# Side-chain replacements in a minibinder against a DUF4325 domain-containing protein

The site on this DUF4325 domain-containing protein from Alphaproteobacteria poses a problem of mixed chemistry. Serine, histidine and arginine side chains and exposed backbone lie alongside a helical surface bearing proline, alanine, leucine and tyrosine. A binder has to fit the nonpolar surface while compensating any polar groups it takes out of water.

Target sequence: MTEISIARDFSRTPGGRFRRHGPFSGEDFRERHLEGALVAALKSGEPIVIQFDGVAGLPSSFLEEAFGGLVRRHPNESVVRLLQFSATERALLPYVALAKQYVQEAAVSA

Starting design, a helical minibinder of 91 residues: SKNEKKKEFLLKFLAGMIKKLKKKGKKRLAKTIAKLYKLVKKIDPDLILQMMTMVIGDLEELAQDEDDDSKEDVKKFLNEAKYVKQVLENQ

All structures here are predictions, and every outcome is inferred from them without any measurement. Each trial is made from the best design so far and compared with it.

Trial 1. Glu61 to Gln and Gln64 to Met, both in binder helix 3, leave the ranking about the same. Gln61 keeps the glutamate's hydrogen bonds to target Ser61 and the Arg17 backbone, and both positions still rest against target His21. This suggests that the bonds at position 61 do not require a negative charge. Neither replacement is kept.

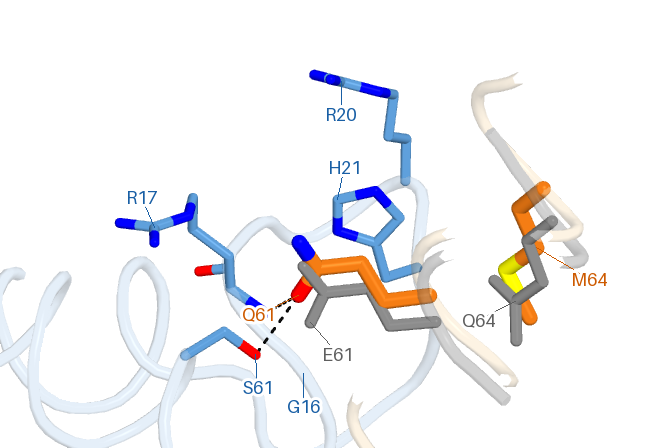
Binder Glu61 to Gln and Gln64 to Met near target Arg17, His21 and Ser61, with old side chains in gray, new ones in orange and target residues in blue. These views use one predicted model apiece and draw its polar contacts as dashes; the text counts only contacts that most of the models share.

Trial 2. Met54 to Leu and Glu61 to Phe, in binder helix 3, have a large negative predicted effect. Met54 lies against target Pro59, Ser60 and Leu98, and Glu61 bonds to target Arg17 and Ser61, but the variant cannot be placed reliably on the target. Phenylalanine cannot supply those hydrogen bonds, and leucine is shorter and less flexible than methionine. Either could be responsible, and both are dropped.

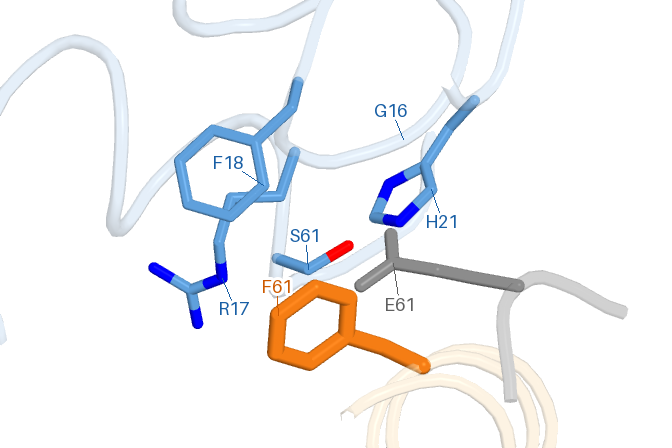
Binder Glu61 to Phe, with target Gly16, Arg17, Phe18, His21 and Ser61.

Trial 3. With Leu47 to Phe in the loop before binder helix 3, and Gln50 to Val in that helix, the design ranks higher. Phe47 retains the leucine's contacts with target Arg90 and Pro94 and adds Ala91, while position 50 moves from target Ala91 to Pro94 and Tyr95. A broad ring and a compact nonpolar side chain plausibly suit this hydrophobic patch, although the trial does not separate their contributions. The gain comes despite losses elsewhere, including the salt bridge from binder Asp44 to target Arg90. Both replacements are carried forward.

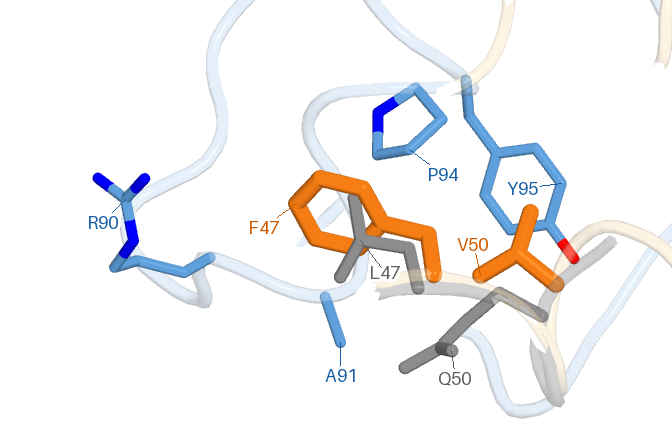
Binder Leu47 to Phe and Gln50 to Val, with target Arg90, Ala91, Pro94 and Tyr95.

Trial 4. Glu61 to Asp, in binder helix 3, ranks lower. The shorter acid still bonds to target Ser61 and the Arg17 backbone, and it adds a hydrogen bond to His21 and contact with Gly16. Nearby, binder Met54 trades target Tyr95 for Ser60, while binder Asp58 loses its packing against that serine. These mixed changes do not clearly explain the result. Glu61 stays.

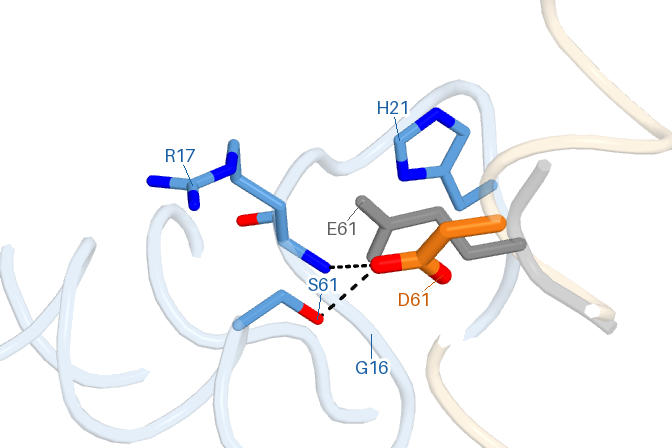
Binder Glu61 to Asp, with target Gly16, Arg17, His21 and Ser61.

Trial 5. For Ile43 to Gly in the loop after binder helix 2, together with Glu61 to Asn, the predicted effect is negative. Glycine gives up the isoleucine's contact with target Pro94. Asn61 touches target Gly16 but loses the glutamate's contacts with Arg17, His21 and Ser61. The cost could come from lost nonpolar cover, lost hydrogen bonds or both, and the pair is discarded.

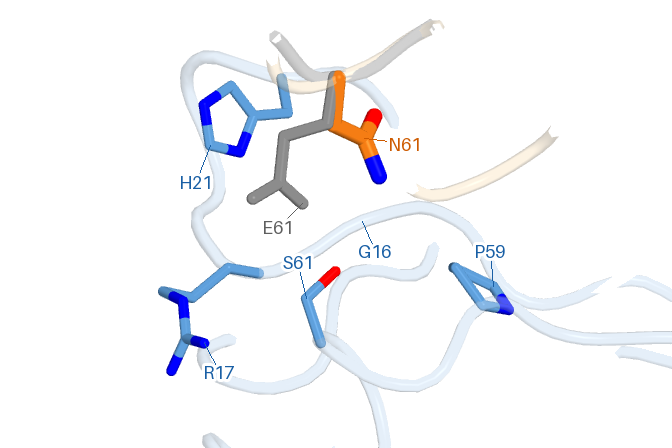
Binder Glu61 to Asn, with target Gly16, Arg17, His21, Pro59 and Ser61.

Trial 6. Glu61 to Asp and Asp65 to Asn, a turn apart in binder helix 3, have a positive predicted effect. Asp61 makes the same contacts as in trial 4. Asn65 exchanges the salt bridge to target Arg20 for a hydrogen bond and remains bonded to His21. Binder Val50 also gains target Ala91, and binder Met54 shifts from target Tyr95 to Pro59 and Ser60. Since Asp61 alone ranks lower, Asn65 makes the difference in this pairing, perhaps by easing repulsion between neighbouring acids. Both enter the best design so far.

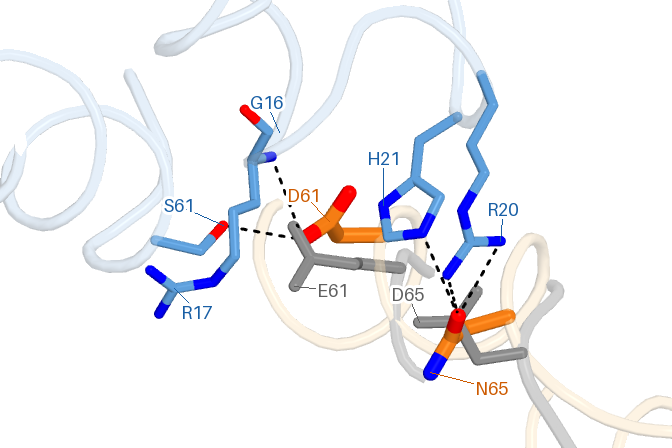
Binder Glu61 to Asp and Asp65 to Asn, with target Gly16, Arg17, Arg20, His21 and Ser61.

Trial 7. Asp58 to Pro and Asn65 to Val, in binder helix 3, rank far lower. Asp58 hydrogen-bonds to the backbone and side chains of target Ser60 and Ser61, and Asn65 to target Arg20 and His21. The variant has no dependable modelled position on the target. Neither new side chain can form such bonds, and proline may also distort the helix. Both replacements are rejected.

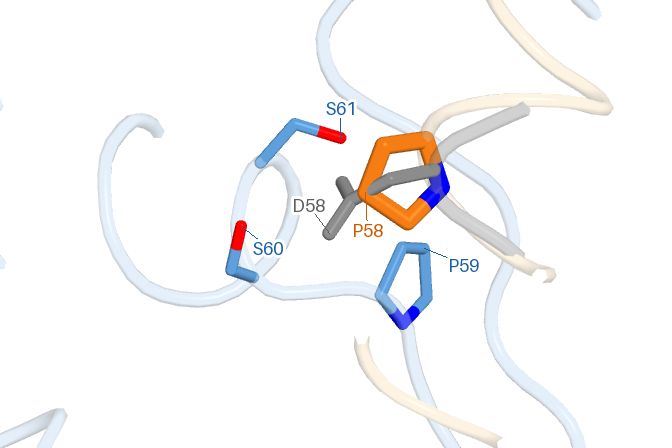
Binder Asp58 to Pro, overlaid on the earlier design's pose, with target Pro59, Ser60 and Ser61.

Trial 8. The predicted effect of Gly57 to Ile, in binder helix 3, is negative. The glycine only grazes target Pro59, whereas isoleucine lies against the target's own Gly57, Leu58 and Pro59. However, binder Asp58 loses a hydrogen bond to target Ser61, and binder Asp61 loses its bond to the target Arg17 backbone and its packing against His21. The added bulk may push these polar groups out of alignment. Glycine is retained.

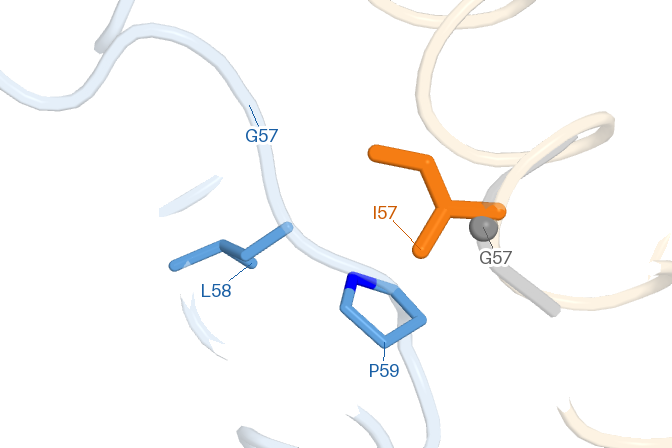
Binder Gly57 to Ile, with target Gly57, Leu58 and Pro59.

Trial 9. Ile43 to Phe, in the loop after binder helix 2, ranks higher. Isoleucine reaches only target Pro94, while phenylalanine spans Pro94, Ala97 and Leu98. The adjacent binder Lys42 also gains a hydrogen bond to target Gln101. The larger ring probably helps by covering more of the target helix's nonpolar face. Phe43 is carried forward.

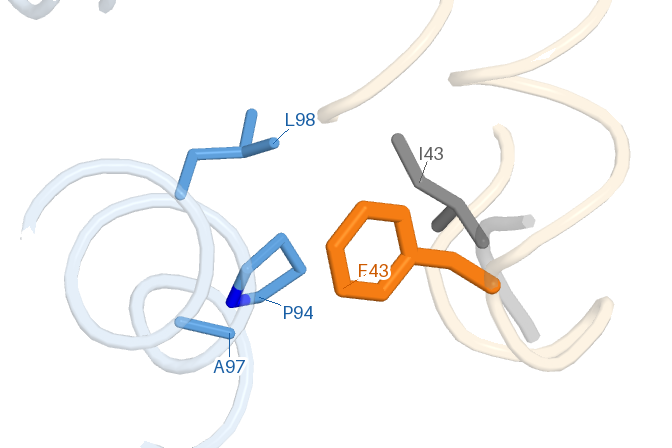
Binder Ile43 to Phe, with target Pro94, Ala97 and Leu98.

Trial 10. Combining Gly57 to Ile in binder helix 3 with Tyr83 to Lys in helix 4 gives a design that ranks lower. Neither residue at position 83 engages the target consistently. Ile57 again meets target Gly57, Leu58 and Pro59, and the binder shifts. Its Lys35 gains target Tyr102 and a salt bridge to Glu105, but its Phe43 trades Leu98 for Leu93, its Phe47 leaves Ala91 and its Lys42 leaves Gln101. The new contacts apparently fail to offset the disturbed ones, and neither replacement is kept.

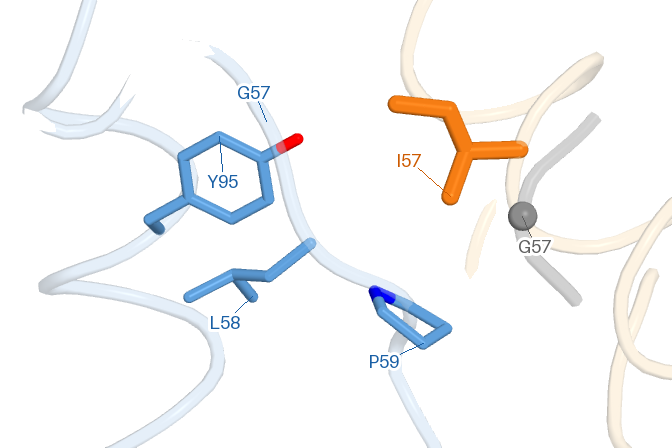
Binder Gly57 to Ile, with target Gly57, Leu58, Pro59 and Tyr95.

Trial 11. Asp58 to Leu, in binder helix 3, has a strongly negative predicted effect. Leucine is roughly the shape of aspartate but lacks the oxygens that bond to target Ser60 and Ser61, and no reliable bound arrangement emerges. Because this replacement stands alone, it points to those hydrogen bonds as an anchor of the modelled interface. Asp58 stays.

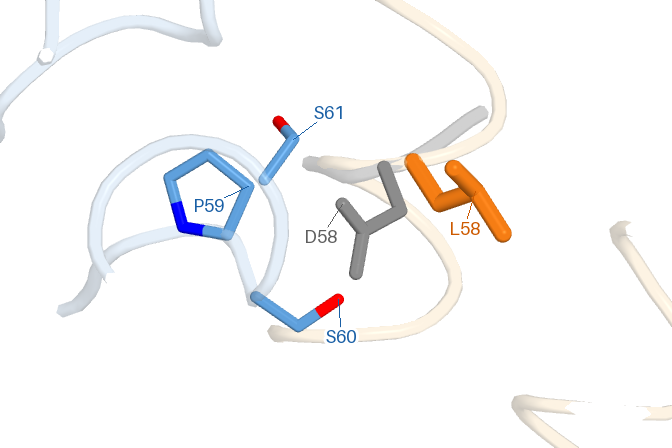
Binder Asp58 to Leu, overlaid on the earlier design's pose, with target Pro59, Ser60 and Ser61.

Trial 12. Leu14 to Ile in binder helix 1 and Lys27 to Thr in helix 2 have an essentially neutral predicted effect. Neither position makes lasting contact with the target before or after, which may explain the result. Binder Leu39 and Met51 pick up target Leu98 and Pro94, respectively, without evident benefit. The best design so far is unchanged.

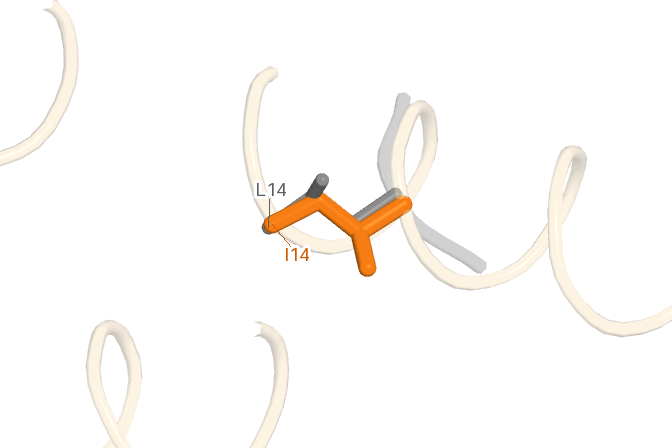
Binder Leu14 to Ile, with no target residue near enough to be drawn.

Trial 13. After Leu49 to Glu and Met51 to Leu, in binder helix 3, the design ranks about level. Position 49 has no stable target partner in either form, and position 51 loses only a glancing touch on target Pro94. Binder Leu39 gains target Leu98, and binder Met54 gains target Tyr95. Both replaced positions appear peripheral, and the pair is not adopted.

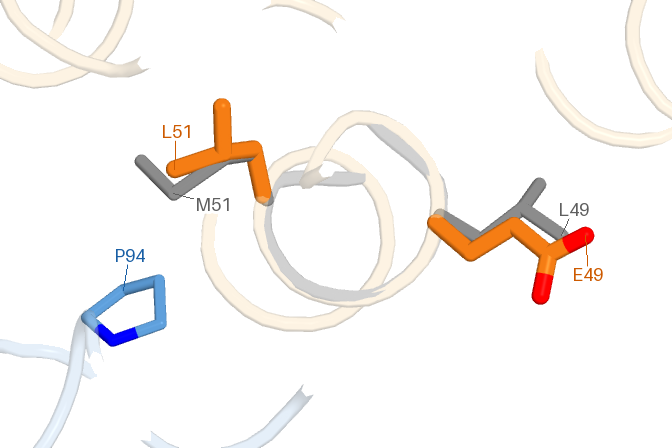
Binder Met51 to Leu and Leu49 to Glu, with target Pro94.

Trial 14. Lys42 to Tyr in binder helix 2 and Val50 to Ile in helix 3 make little difference to the ranking. Tyr42 loses the hydrogen bond to target Gln101, and Ile50 keeps target Tyr95 but loses Ala91. Binder Leu39 again picks up target Leu98. The lost contacts seem dispensable, though opposing effects could be cancelling. Lys42 and Val50 remain.

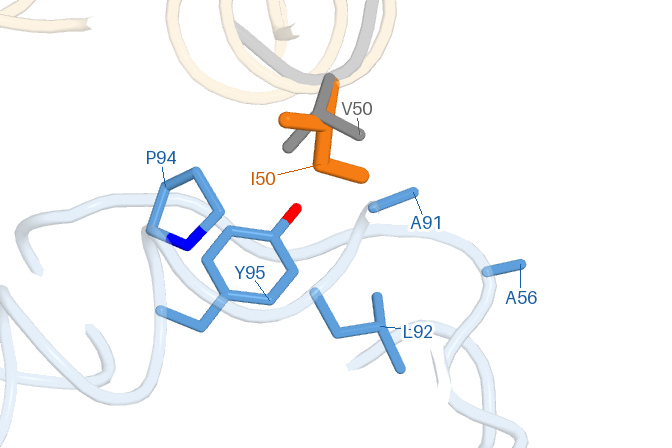
Binder Val50 to Ile, with target Ala56, Ala91, Leu92, Pro94 and Tyr95.

Trial 15. Phe47 to Leu, which restores the starting residue at this binder loop position, ranks far lower. The ring covers target Arg90, Ala91 and Pro94, whereas leucine touches only Ala91. Binder Phe43 also loses target Ala97 and Leu98, and binder Lys42 loses target Gln101, although binder Thr53 gains target Gly57. This isolates the value of Phe47 in the current design and suggests that it helps seat the neighbouring residues. Phe47 is retained.

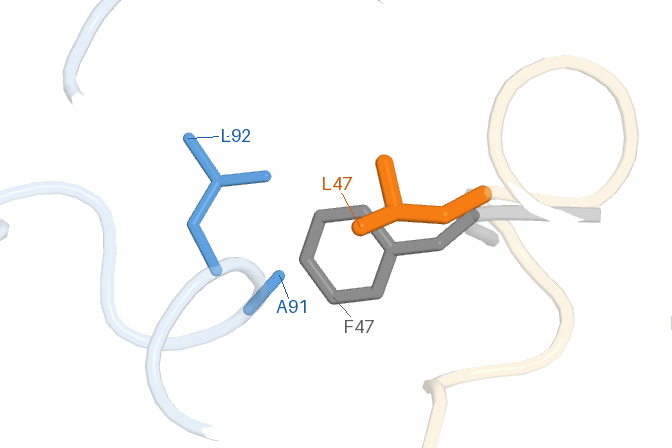
Binder Phe47 to Leu, with the old binder overlaid on the new pose beside target Ala91 and Leu92.

Trial 16. For Phe47 to Leu in the binder loop plus Val50 to Glu in helix 3, the predicted effect is large and negative. The old side chains together cover target Arg90, Ala91, Pro94 and Tyr95, while the variant cannot be positioned with any certainty. Leu47 alone is already costly but still yields a defined complex, so a charge beside the nonpolar patch may add to the damage. Both replacements are dropped.

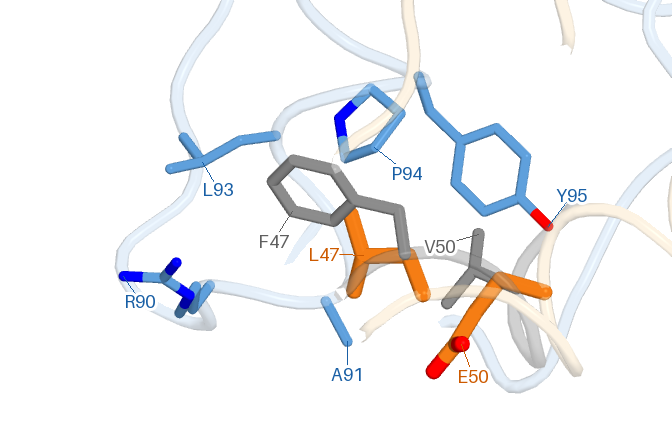
Binder Phe47 to Leu and Val50 to Glu, with target Arg90, Ala91, Leu93, Pro94 and Tyr95.

Trial 17. Gly57 to Ile, now alone in helix 3 of the binder carrying Phe43, ranks lower. Isoleucine turns a faint contact with target Pro59 into packing along Gly57, Leu58 and Pro59, and the binder shifts with the same gains and losses as in trial 10. That shift therefore does not need Lys83, and crowding at binder position 57 is the likely cause. Glycine stays.

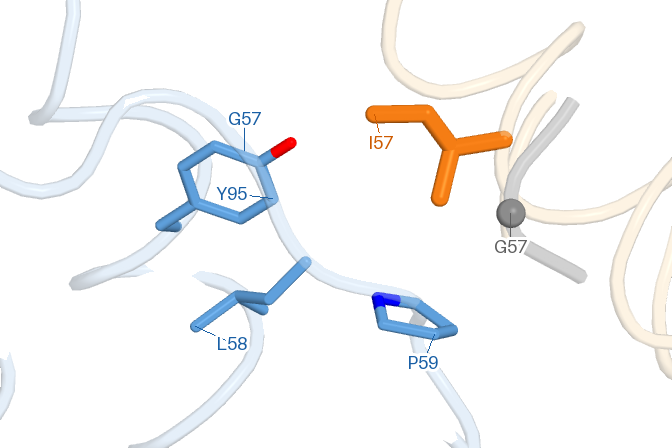
Binder Gly57 to Ile beside target Gly57, Leu58, Pro59 and Tyr95.

Trial 18. Asn3 to Leu, in binder helix 1, has no appreciable predicted effect. Neither side chain holds a contact with the target, so the change in polarity probably matters little to the interface. It is not carried forward.

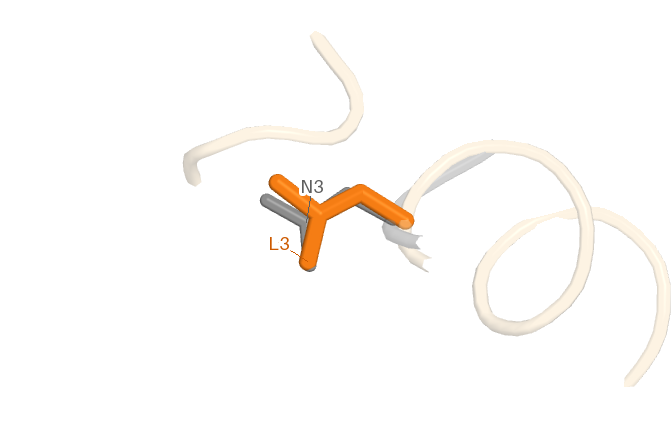
Binder Asn3 to Leu, with no target residue near enough to be drawn.

The best design overall comes from trial 9 and carries Ile43 to Phe, Leu47 to Phe, Gln50 to Val, Glu61 to Asp and Asp65 to Asn. It ranks far higher than the start, and its interface is predicted with confidence.

Final sequence: SKNEKKKEFLLKFLAGMIKKLKKKGKKRLAKTIAKLYKLVKKFDPDFILVMMTMVIGDLEDLAQNEDDDSKEDVKKFLNEAKYVKQVLENQ

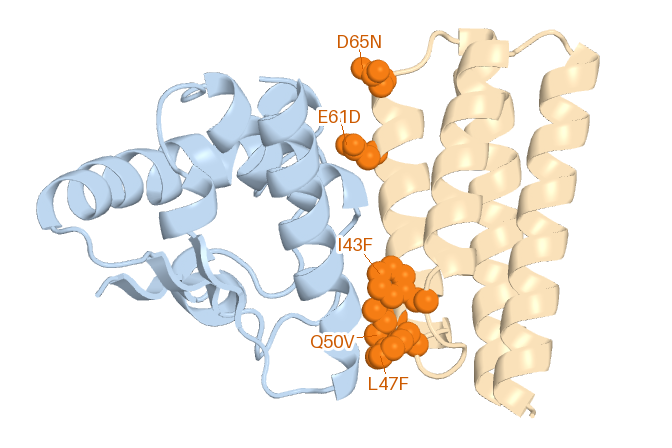
The whole final complex, with the target in pale blue, the binder in pale orange and side chains that differ from the start as orange spheres.

On the target's nonpolar face, the predictions favor aromatic cover: binder Phe47 over target Arg90, Ala91 and Pro94, and binder Phe43 over target Pro94, Ala97 and Leu98. Beside them, valine or isoleucine at binder position 50 fits against target Tyr95. Binder Met54 spans target Pro59, Ser60 and Leu98, and binder Asp46 forms a salt bridge with target Arg90, though no trial isolates either.

On the polar side, the predictions favor binder Asp58 bonded to target Ser60 and Ser61. Binder position 61 does best with a hydrogen-bonding side chain that reaches target Ser61 and the Arg17 backbone. Aspartate there is favored when paired with neutral Asn65 against target His21, and disfavored beside Asp65.

The predictions argue against a nonpolar residue at binder position 58, a return to leucine at 47 and, less certainly, an acid at 50. They also favor keeping binder Gly57, where the bulk of isoleucine adds local contact at the expense of contacts elsewhere.